The binder covered a surface where a helix bearing exposed tyrosines lies beside a short loop and the N-terminal stretch of the target, subunit D of N-methyl glutamate dehydrogenase/oxidoreductase from Methylophaga. All structures and binding outcomes described here were computed, not measured.

Target sequence: MQDVVLKSPVAFAQASKKPVNGQVNGMEIALSFADASVEAANSEKLGICDVSNLSRFGVKGPHAADWLTASNITLPAGTNRWTKLDSGSLVMRLGNTEFFLEDQPENGLCQTLSEANVNESGVHKVIRNDAAFIVSGELTPALFSEVCAIDLSGDALEDNRLVMTVIAGVSATMLKQELNGQSVYRIWCDGTYGPYMWKTLLGIIEELGGGPVGFNFYYKIN

Starting design, a 64-residue minibinder: MKKRESPEEYRQQVIQVEKLFGEFVEKKITIPEIAKKVDMDEDDLKNLLYLLLQKHGIPVPKYF

Structure prediction before any mutation:
Amino acid sequence: MQDVVLKSPVAFAQASKKPVNGQVNGMEIALSFADASVEAANSEKLGICDVSNLSRFGVKGPHAADWLTASNITLPAGTNRWTKLDSGSLVMRLGNTEFFLEDQPENGLCQTLSEANVNESGVHKVIRNDAAFIVSGELTPALFSEVCAIDLSGDALEDNRLVMTVIAGVSATMLKQELNGQSVYRIWCDGTYGPYMWKTLLGIIEELGGGPVGFNFYYKIN
Amino acid sequence: MKKRESPEEYRQQVIQVEKLFGEFVEKKITIPEIAKKVDMDEDDLKNLLYLLLQKHGIPVPKYF
Repeated sequence: MQDVVLKSPVAFAQASKKPVNGQVNGMEIALSFADASVEAANSEKLGICDVSNLSRFGVKGPHAADWLTASNITLPAGTNRWTKLDSGSLVMRLGNTEFFLEDQPENGLCQTLSEANVNESGVHKVIRNDAAFIVSGELTPALFSEVCAIDLSGDALEDNRLVMTVIAGVSATMLKQELNGQSVYRIWCDGTYGPYMWKTLLGIIEELGGGPVGFNFYYKIN
Repeated sequence: MKKRESPEEYRQQVIQVEKLFGEFVEKKITIPEIAKKVDMDEDDLKNLLYLLLQKHGIPVPKYF
């Protein structure tokens, strides 16, 4: 029993911060690292939060867009764009025929799509094993200038654009969204690089006077 | 990855462990043996192997 708990791919890099952990969406995730006021200050100045436990779904192929539309999913108009459904789920168009979705906590869309039968040719489900982060705060330009060659403070992420780029030497997908009235950055990378990404970004964040933010700061249900 | 601040060094560790991953899954090589071959801390290696098992949908052994 004790050795089969599903953990966030980032969890191994967080132990020294002594988070309060809990299971959300069937995965153990860091719920908090400090009192709410400390985390709010980190979120406003420069913060990083592990959200790898959010459900995700990928699909690609010449008929993937039609398959999603038949399931009443509104798609982004173009490649490297994203949209947000009324439920709060993100729909990201990574290529002309490739899509990546992420749910809000306990939203079941990604699970439903994962379990749905595909009767069409040209529709191929993609297993997603991402490490996923929220990065926030007034000092995000300083952080990204150290780790990303693209100027993310300009208009690269405006108009619901996303980029696939290199962050701290690791391939990642990135977008900027509003969450709880706050503009934040979203970063996804391969889960095997999750611990490296967390350590590297948090190290810079702490040098700049920020810190970690728990999952409950953004997604606590009351 | 102990204080290895280079993404290239981490990437090379991942590549080297992936080369041995099949033998590990088939129980033909042990964690201490891999750690010695790739010059990696055993706890760091164990964490990376856990991530690789999850990535490939392979059940995690109970000794993890």

In helix 1 of the binder, P7 rested against target G169 and Y196, while R11 made a hydrogen bond to the backbone of G169. Binder Y10 lay against target Y193 and Y196 and hydrogen-bonded to the backbone of T192. In helix 3, binder N47 and Y50 both touched target F12, and Y50 also hydrogen-bonded to the backbone of target K7. Binder L51 sat among target P9, F12, T192 and P195, and binder K55 formed a salt bridge with target D190. Each variant was built from, and compared with, the best design so far, called the current lead.

With K55M and K62E applied, predicted binding to the target was reduced. Methionine is similar to lysine in length but has no charge, so it could not keep the salt bridge to target D190. Binder K62, in a loop, had only grazed target D3, and glutamate there may have brought like charges together. The variant could not be placed on the target with confidence, and either substitution could have been responsible.

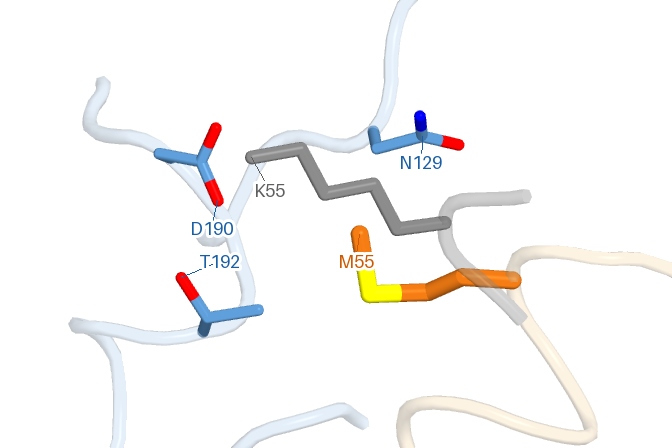
K55M is shown with the old side chain in gray, the new one in orange, and target N129, D190 and T192 in blue. Dashes in these pictures mark polar contacts in a single prediction; a bond that most other predictions lack is treated as absent in the text.

In the Y50F variant, the modelled association with the target was weaker than in the current lead. The phenylalanine ring lay against target K7 and F12, but without a hydroxyl it lost the hydrogen bond to the K7 backbone. Elsewhere, binder L51 left target T192 and binder K55 lost its salt bridge. New contacts, including a salt bridge from binder D44 to target K199, apparently did not compensate. The hydroxyl may help to hold helix 3 in position.

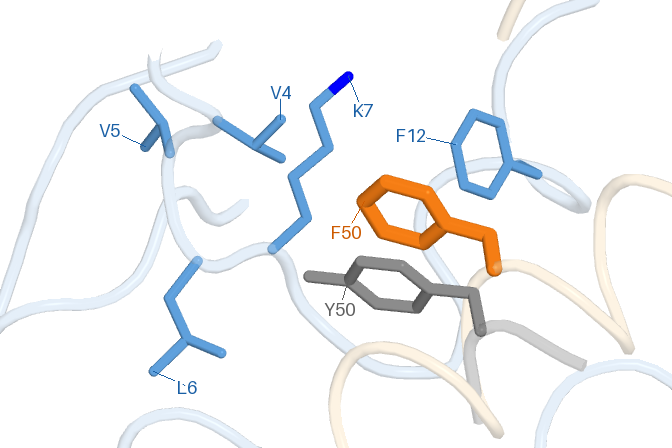
Y50F is shown beside target V4, V5, L6, K7 and F12.

The binder bearing K2D was predicted to stick to the target far worse than the current lead. The substitution reversed a charge in the binder's N-terminal loop, where K2 had made no lasting contact with the target. No reliable bound arrangement emerged, and the contacts do not explain the loss.

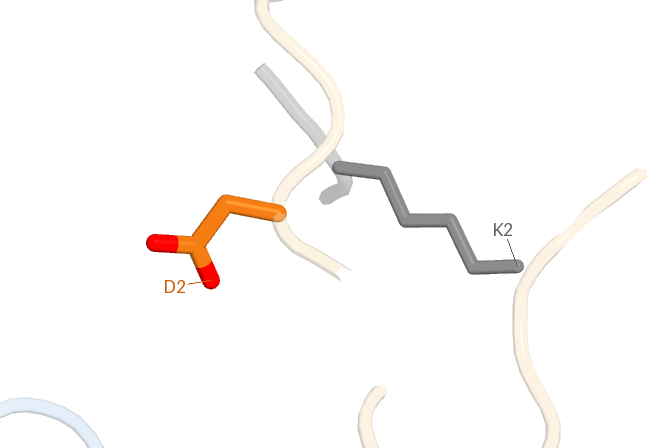
K2D is laid onto the earlier design's pose, with no target residue near enough to be drawn.

After Y10Q, the computed affinity for the target was much lower. The tyrosine had set its ring against target Y193 and Y196 while hydrogen-bonding to the backbone of T192. Glutamine can form hydrogen bonds, but it is more flexible and offers no aromatic face, which probably suits this patch poorly. The variant's position on the target was too uncertain to assign new contacts.

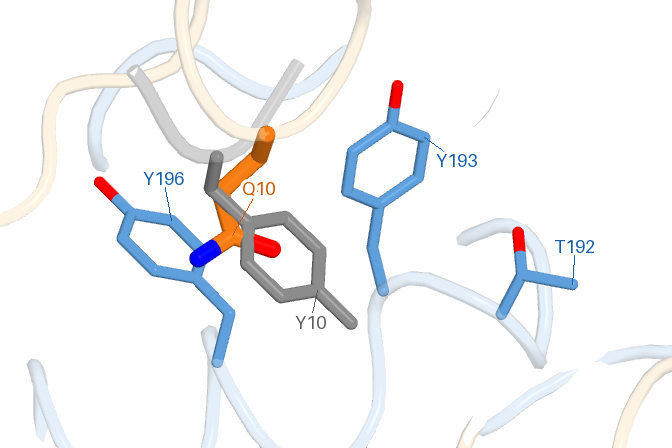
Y10Q is shown with target T192, Y193 and Y196.

Predicted binding by the variant with K55R and F64Y trailed that of the current lead by a wide margin. Arginine preserved the positive charge that had paired with target D190, though in a broader group with different geometry. At the binder's C-terminus, F64Y added a hydroxyl to a residue with no persistent target contact. Both changes were conservative, yet no dependable complex was obtained, and their effects could not be separated.

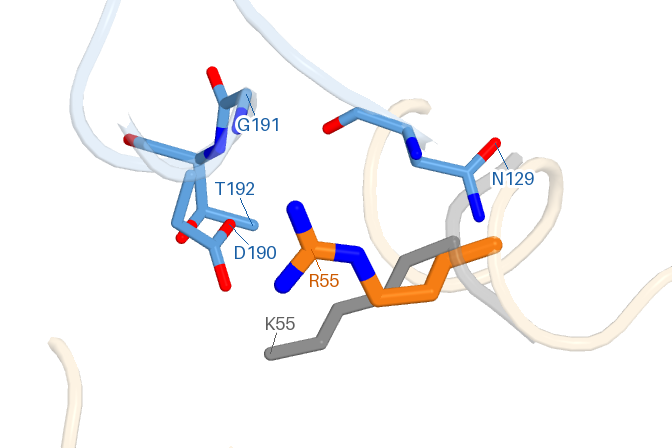
K55R is laid onto the earlier design's pose, near target N129, D190, G191 and T192.

Carrying E5Y and K55E, the design was expected to be a far weaker binder than the current lead. Binder E5, in a loop, had only brushed target Y196, whereas K55 had paired with target D190. Glutamate facing that aspartate would plausibly turn attraction into repulsion. The model did not settle on a bound position, however, and the new tyrosine may also have contributed.

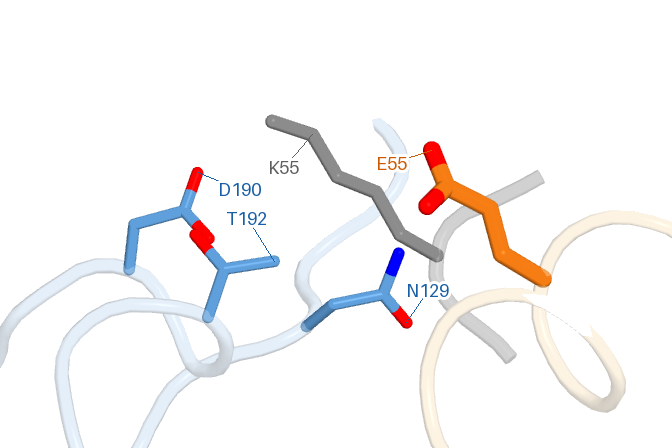
K55E is shown with target N129, D190 and T192.

With F64E applied, modelled binding was reduced. Neither side chain held a steady contact with the target, but the binder shifted. Its Y10 and Y50 lost their hydrogen bonds to the target backbone, and its P7 left target Y196. In exchange, binder D44 paired with target K199 and binder Q54 bonded to the backbone of target K7. The terminal phenylalanine may support the interface indirectly, perhaps through the binder's own fold. The starting design remained the current lead.

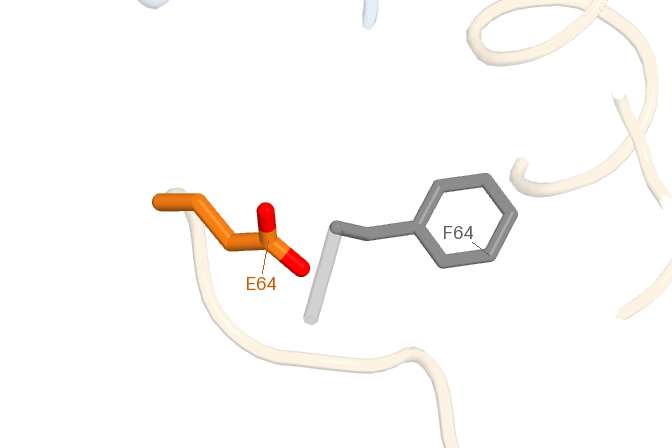
F64E is shown with the old binder laid onto the new pose and no target residue close enough to be drawn.

In the variant with P7V and R11T, the predicted association was stronger than in the current lead. Binder V7 kept proline's contacts with target G169 and Y196, reached Y193 as well, and made a hydrogen bond to Y196 through its backbone. Unlike proline, valine has a backbone NH to donate. Binder T11 hydrogen-bonded to target Y193, replacing arginine's bond to the G169 backbone. These compact side chains seemed to fit the target's tyrosines well, although neither was tested alone.

Farther away, binder D44 paired with target K199, binder K46 met target F12, and binder N47 bonded to the backbone of target P9. The salt bridge from binder K55 to target D190 was lost, so a better prediction was possible without it. Both substitutions were carried forward in the new current lead.

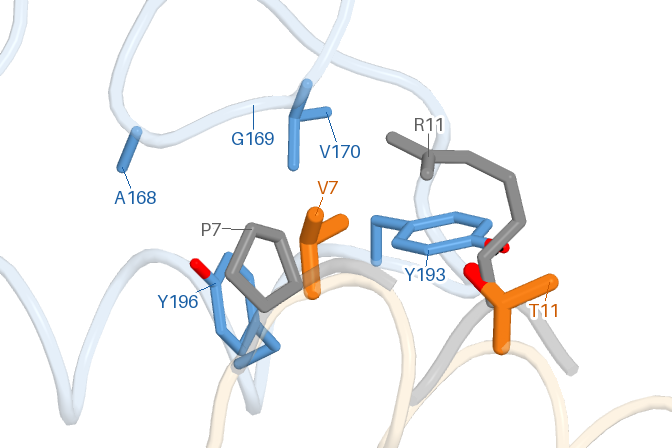
P7V and R11T are shown with target A168, G169, V170, Y193 and Y196.

The binder bearing Y10T was predicted to hold the target far less well than the current lead. Threonine has a hydroxyl, but it is probably too short to reach the backbone of target T192 or to cover Y193 and Y196 as tyrosine had. No trustworthy placement was found. As with Y10Q, a polar group without the ring appeared insufficient.

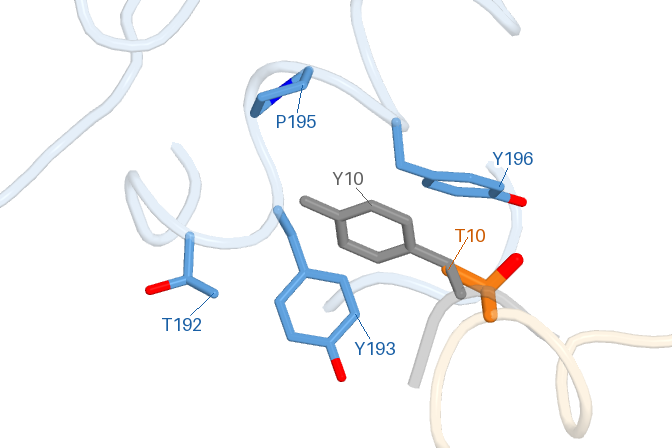
Y10T is laid onto the earlier design's pose, beside target T192, Y193, P195 and Y196.

After V7L and T11M, the computed affinity fell sharply. Both side chains grew, and methionine lacked the hydroxyl with which binder T11 had bonded to target Y193. Crowding near target G169, Y193 and Y196 is a reasonable explanation, as is the missing hydrogen bond, but the complex was too uncertain to distinguish them. V7 and T11 were retained.

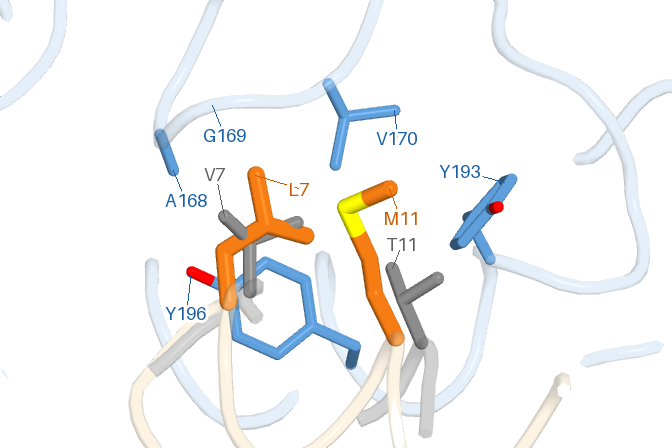
V7L and T11M are shown with target A168, G169, V170, Y193 and Y196.

Predicted binding by the L51H variant trailed that of the current lead. Leucine had nestled against target P9, T192 and P195. Histidine instead lay against target N129, G191 and T192 and hydrogen-bonded to the T192 backbone, leaving the prolines behind. Binder Y50 traded target F12 for L6, binder V7 lost target Y193, and binder N47 lost a hydrogen bond to the backbone of target A13. The nonpolar proline rings were probably better served by leucine, despite histidine's added hydrogen bond.

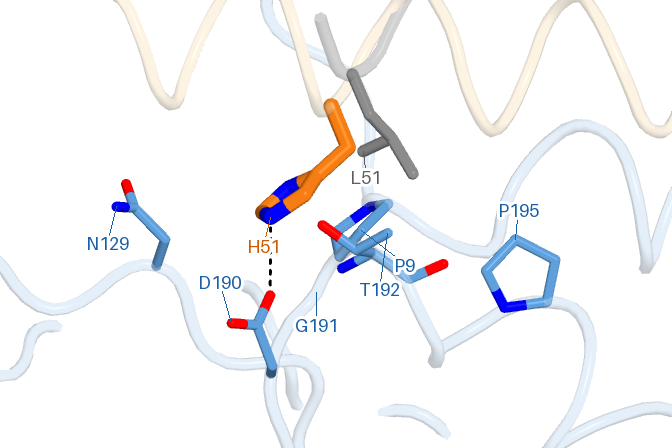
L51H is shown among target P9, N129, D190, G191, T192 and P195.

Carrying Y10F, the design was expected to be a weaker binder than the current lead. The ring still met target Y193 and Y196, but the hydrogen bond to the T192 backbone was gone. Binder L51 also lost target P195, while binder Y50 gained a bond to the backbone of target V5. The setback was milder than with glutamine or threonine, suggesting that the ring seats this residue and the hydroxyl secures it further.

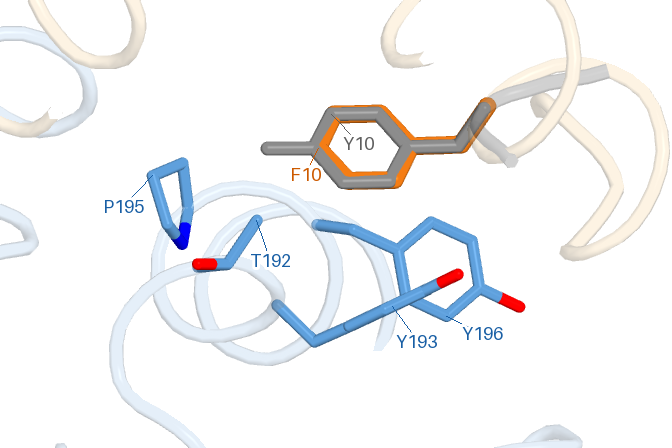
Y10F is shown with target T192, Y193, P195 and Y196.

With V14L applied, predicted binding was enhanced. Valine, one turn along helix 1 from Y10, had touched target T192, whereas the longer leucine reached Y193. Binder K55 regained its salt bridge with target D190 and leaned on T192, and binder Q54 met target L6. Binder V7, D44 and K46 lost their respective contacts with target Y193, K199 and F12. The extra nonpolar reach probably suited the tyrosine ring, though the wider rearrangement may also have helped. This variant became the current lead.

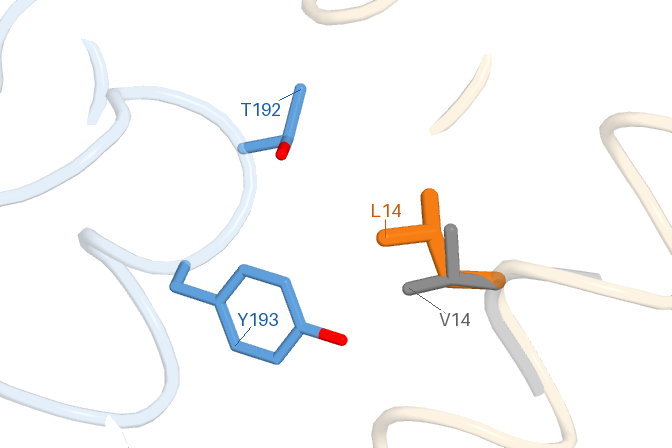
V14L is shown with target T192 and Y193.

In the K3R variant, the modelled association was stronger than in the current lead. The substitution kept a positive charge in the binder's N-terminal loop, and neither side chain touched the target consistently. Binder L51 gained contact with target F12, but the contacts do not reveal how a change at position 3 helped. K3R was carried forward.

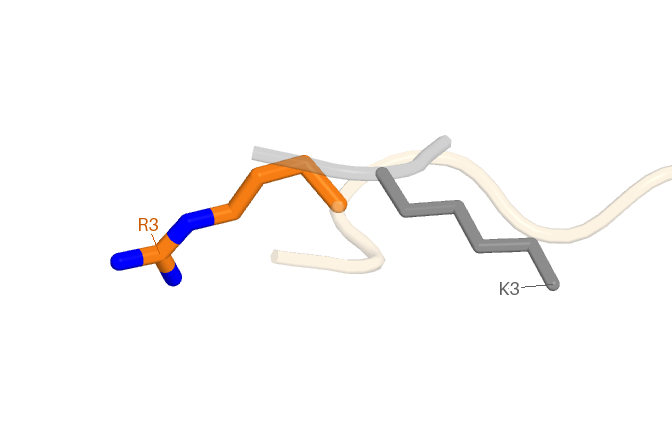
K3R is shown with no target residue near enough to be drawn.

The binder bearing P61H was predicted to stick to the target about as well as the current lead. Proline, in the binder's C-terminal loop, had only skimmed target V4, and histidine made no lasting contact. That glancing touch seemed to matter little, and the substitution was not kept.

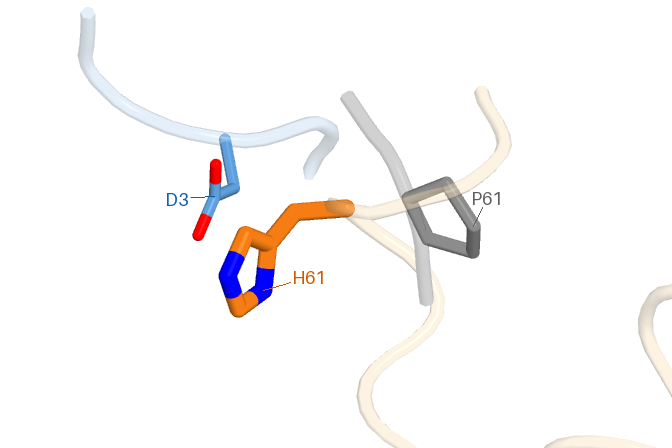
P61H is shown with target D3.

The best design overall combined K3R, P7V, R11T and V14L. Its predicted binding was far better than that of the starting design, and its interface was modelled with confidence.

Final design: MKRRESVEEYTQQLIQVEKLFGEFVEKKITIPEIAKKVDMDEDDLKNLLYLLLQKHGIPVPKYF

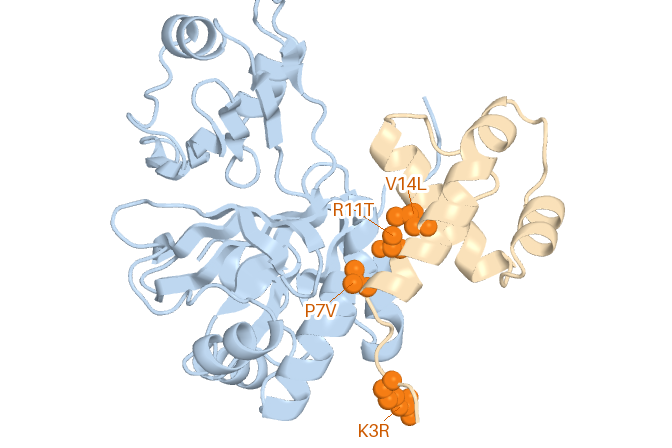
The whole final complex is shown with the target in pale blue, the binder in pale orange, and the side chains that differ from the start as orange spheres.

The predictions favored a binder whose helix 1 fitted closely around target Y193 and Y196. Tyrosine was preferred at binder position 10, where it provided both a ring for those residues and a hydrogen bond to the backbone of target T192. Around it, the favored set was a compact valine at 7 together with a hydrogen-bonding threonine at 11, and a leucine at 14 that covered target T192 and Y193 in the final model.

On helix 3, the predictions favored tyrosine at 50, lying on target F12 and bonding to the K7 backbone, and nonpolar leucine at 51, against target P9, F12, T192 and P195. Lysine at 55, opposite target D190, was the safest choice, although its replacements were only tested alongside other substitutions. The final interface also included binder N47 on target F12, binder Q54 bonded to the backbone of target K7, and binder R4 resting on target T200 and paired with E207, none of which was varied.

The changes to avoid, by these predictions, were removing the hydroxyl at binder position 10 or 50, putting polar histidine at 51 and, more severely, losing the ring at 10 or enlarging 7 and 11 together. Every variant that introduced an acidic residue also fared worse, even at binder positions 2 and 64, so residues without a steady target contact could not be assumed free to change.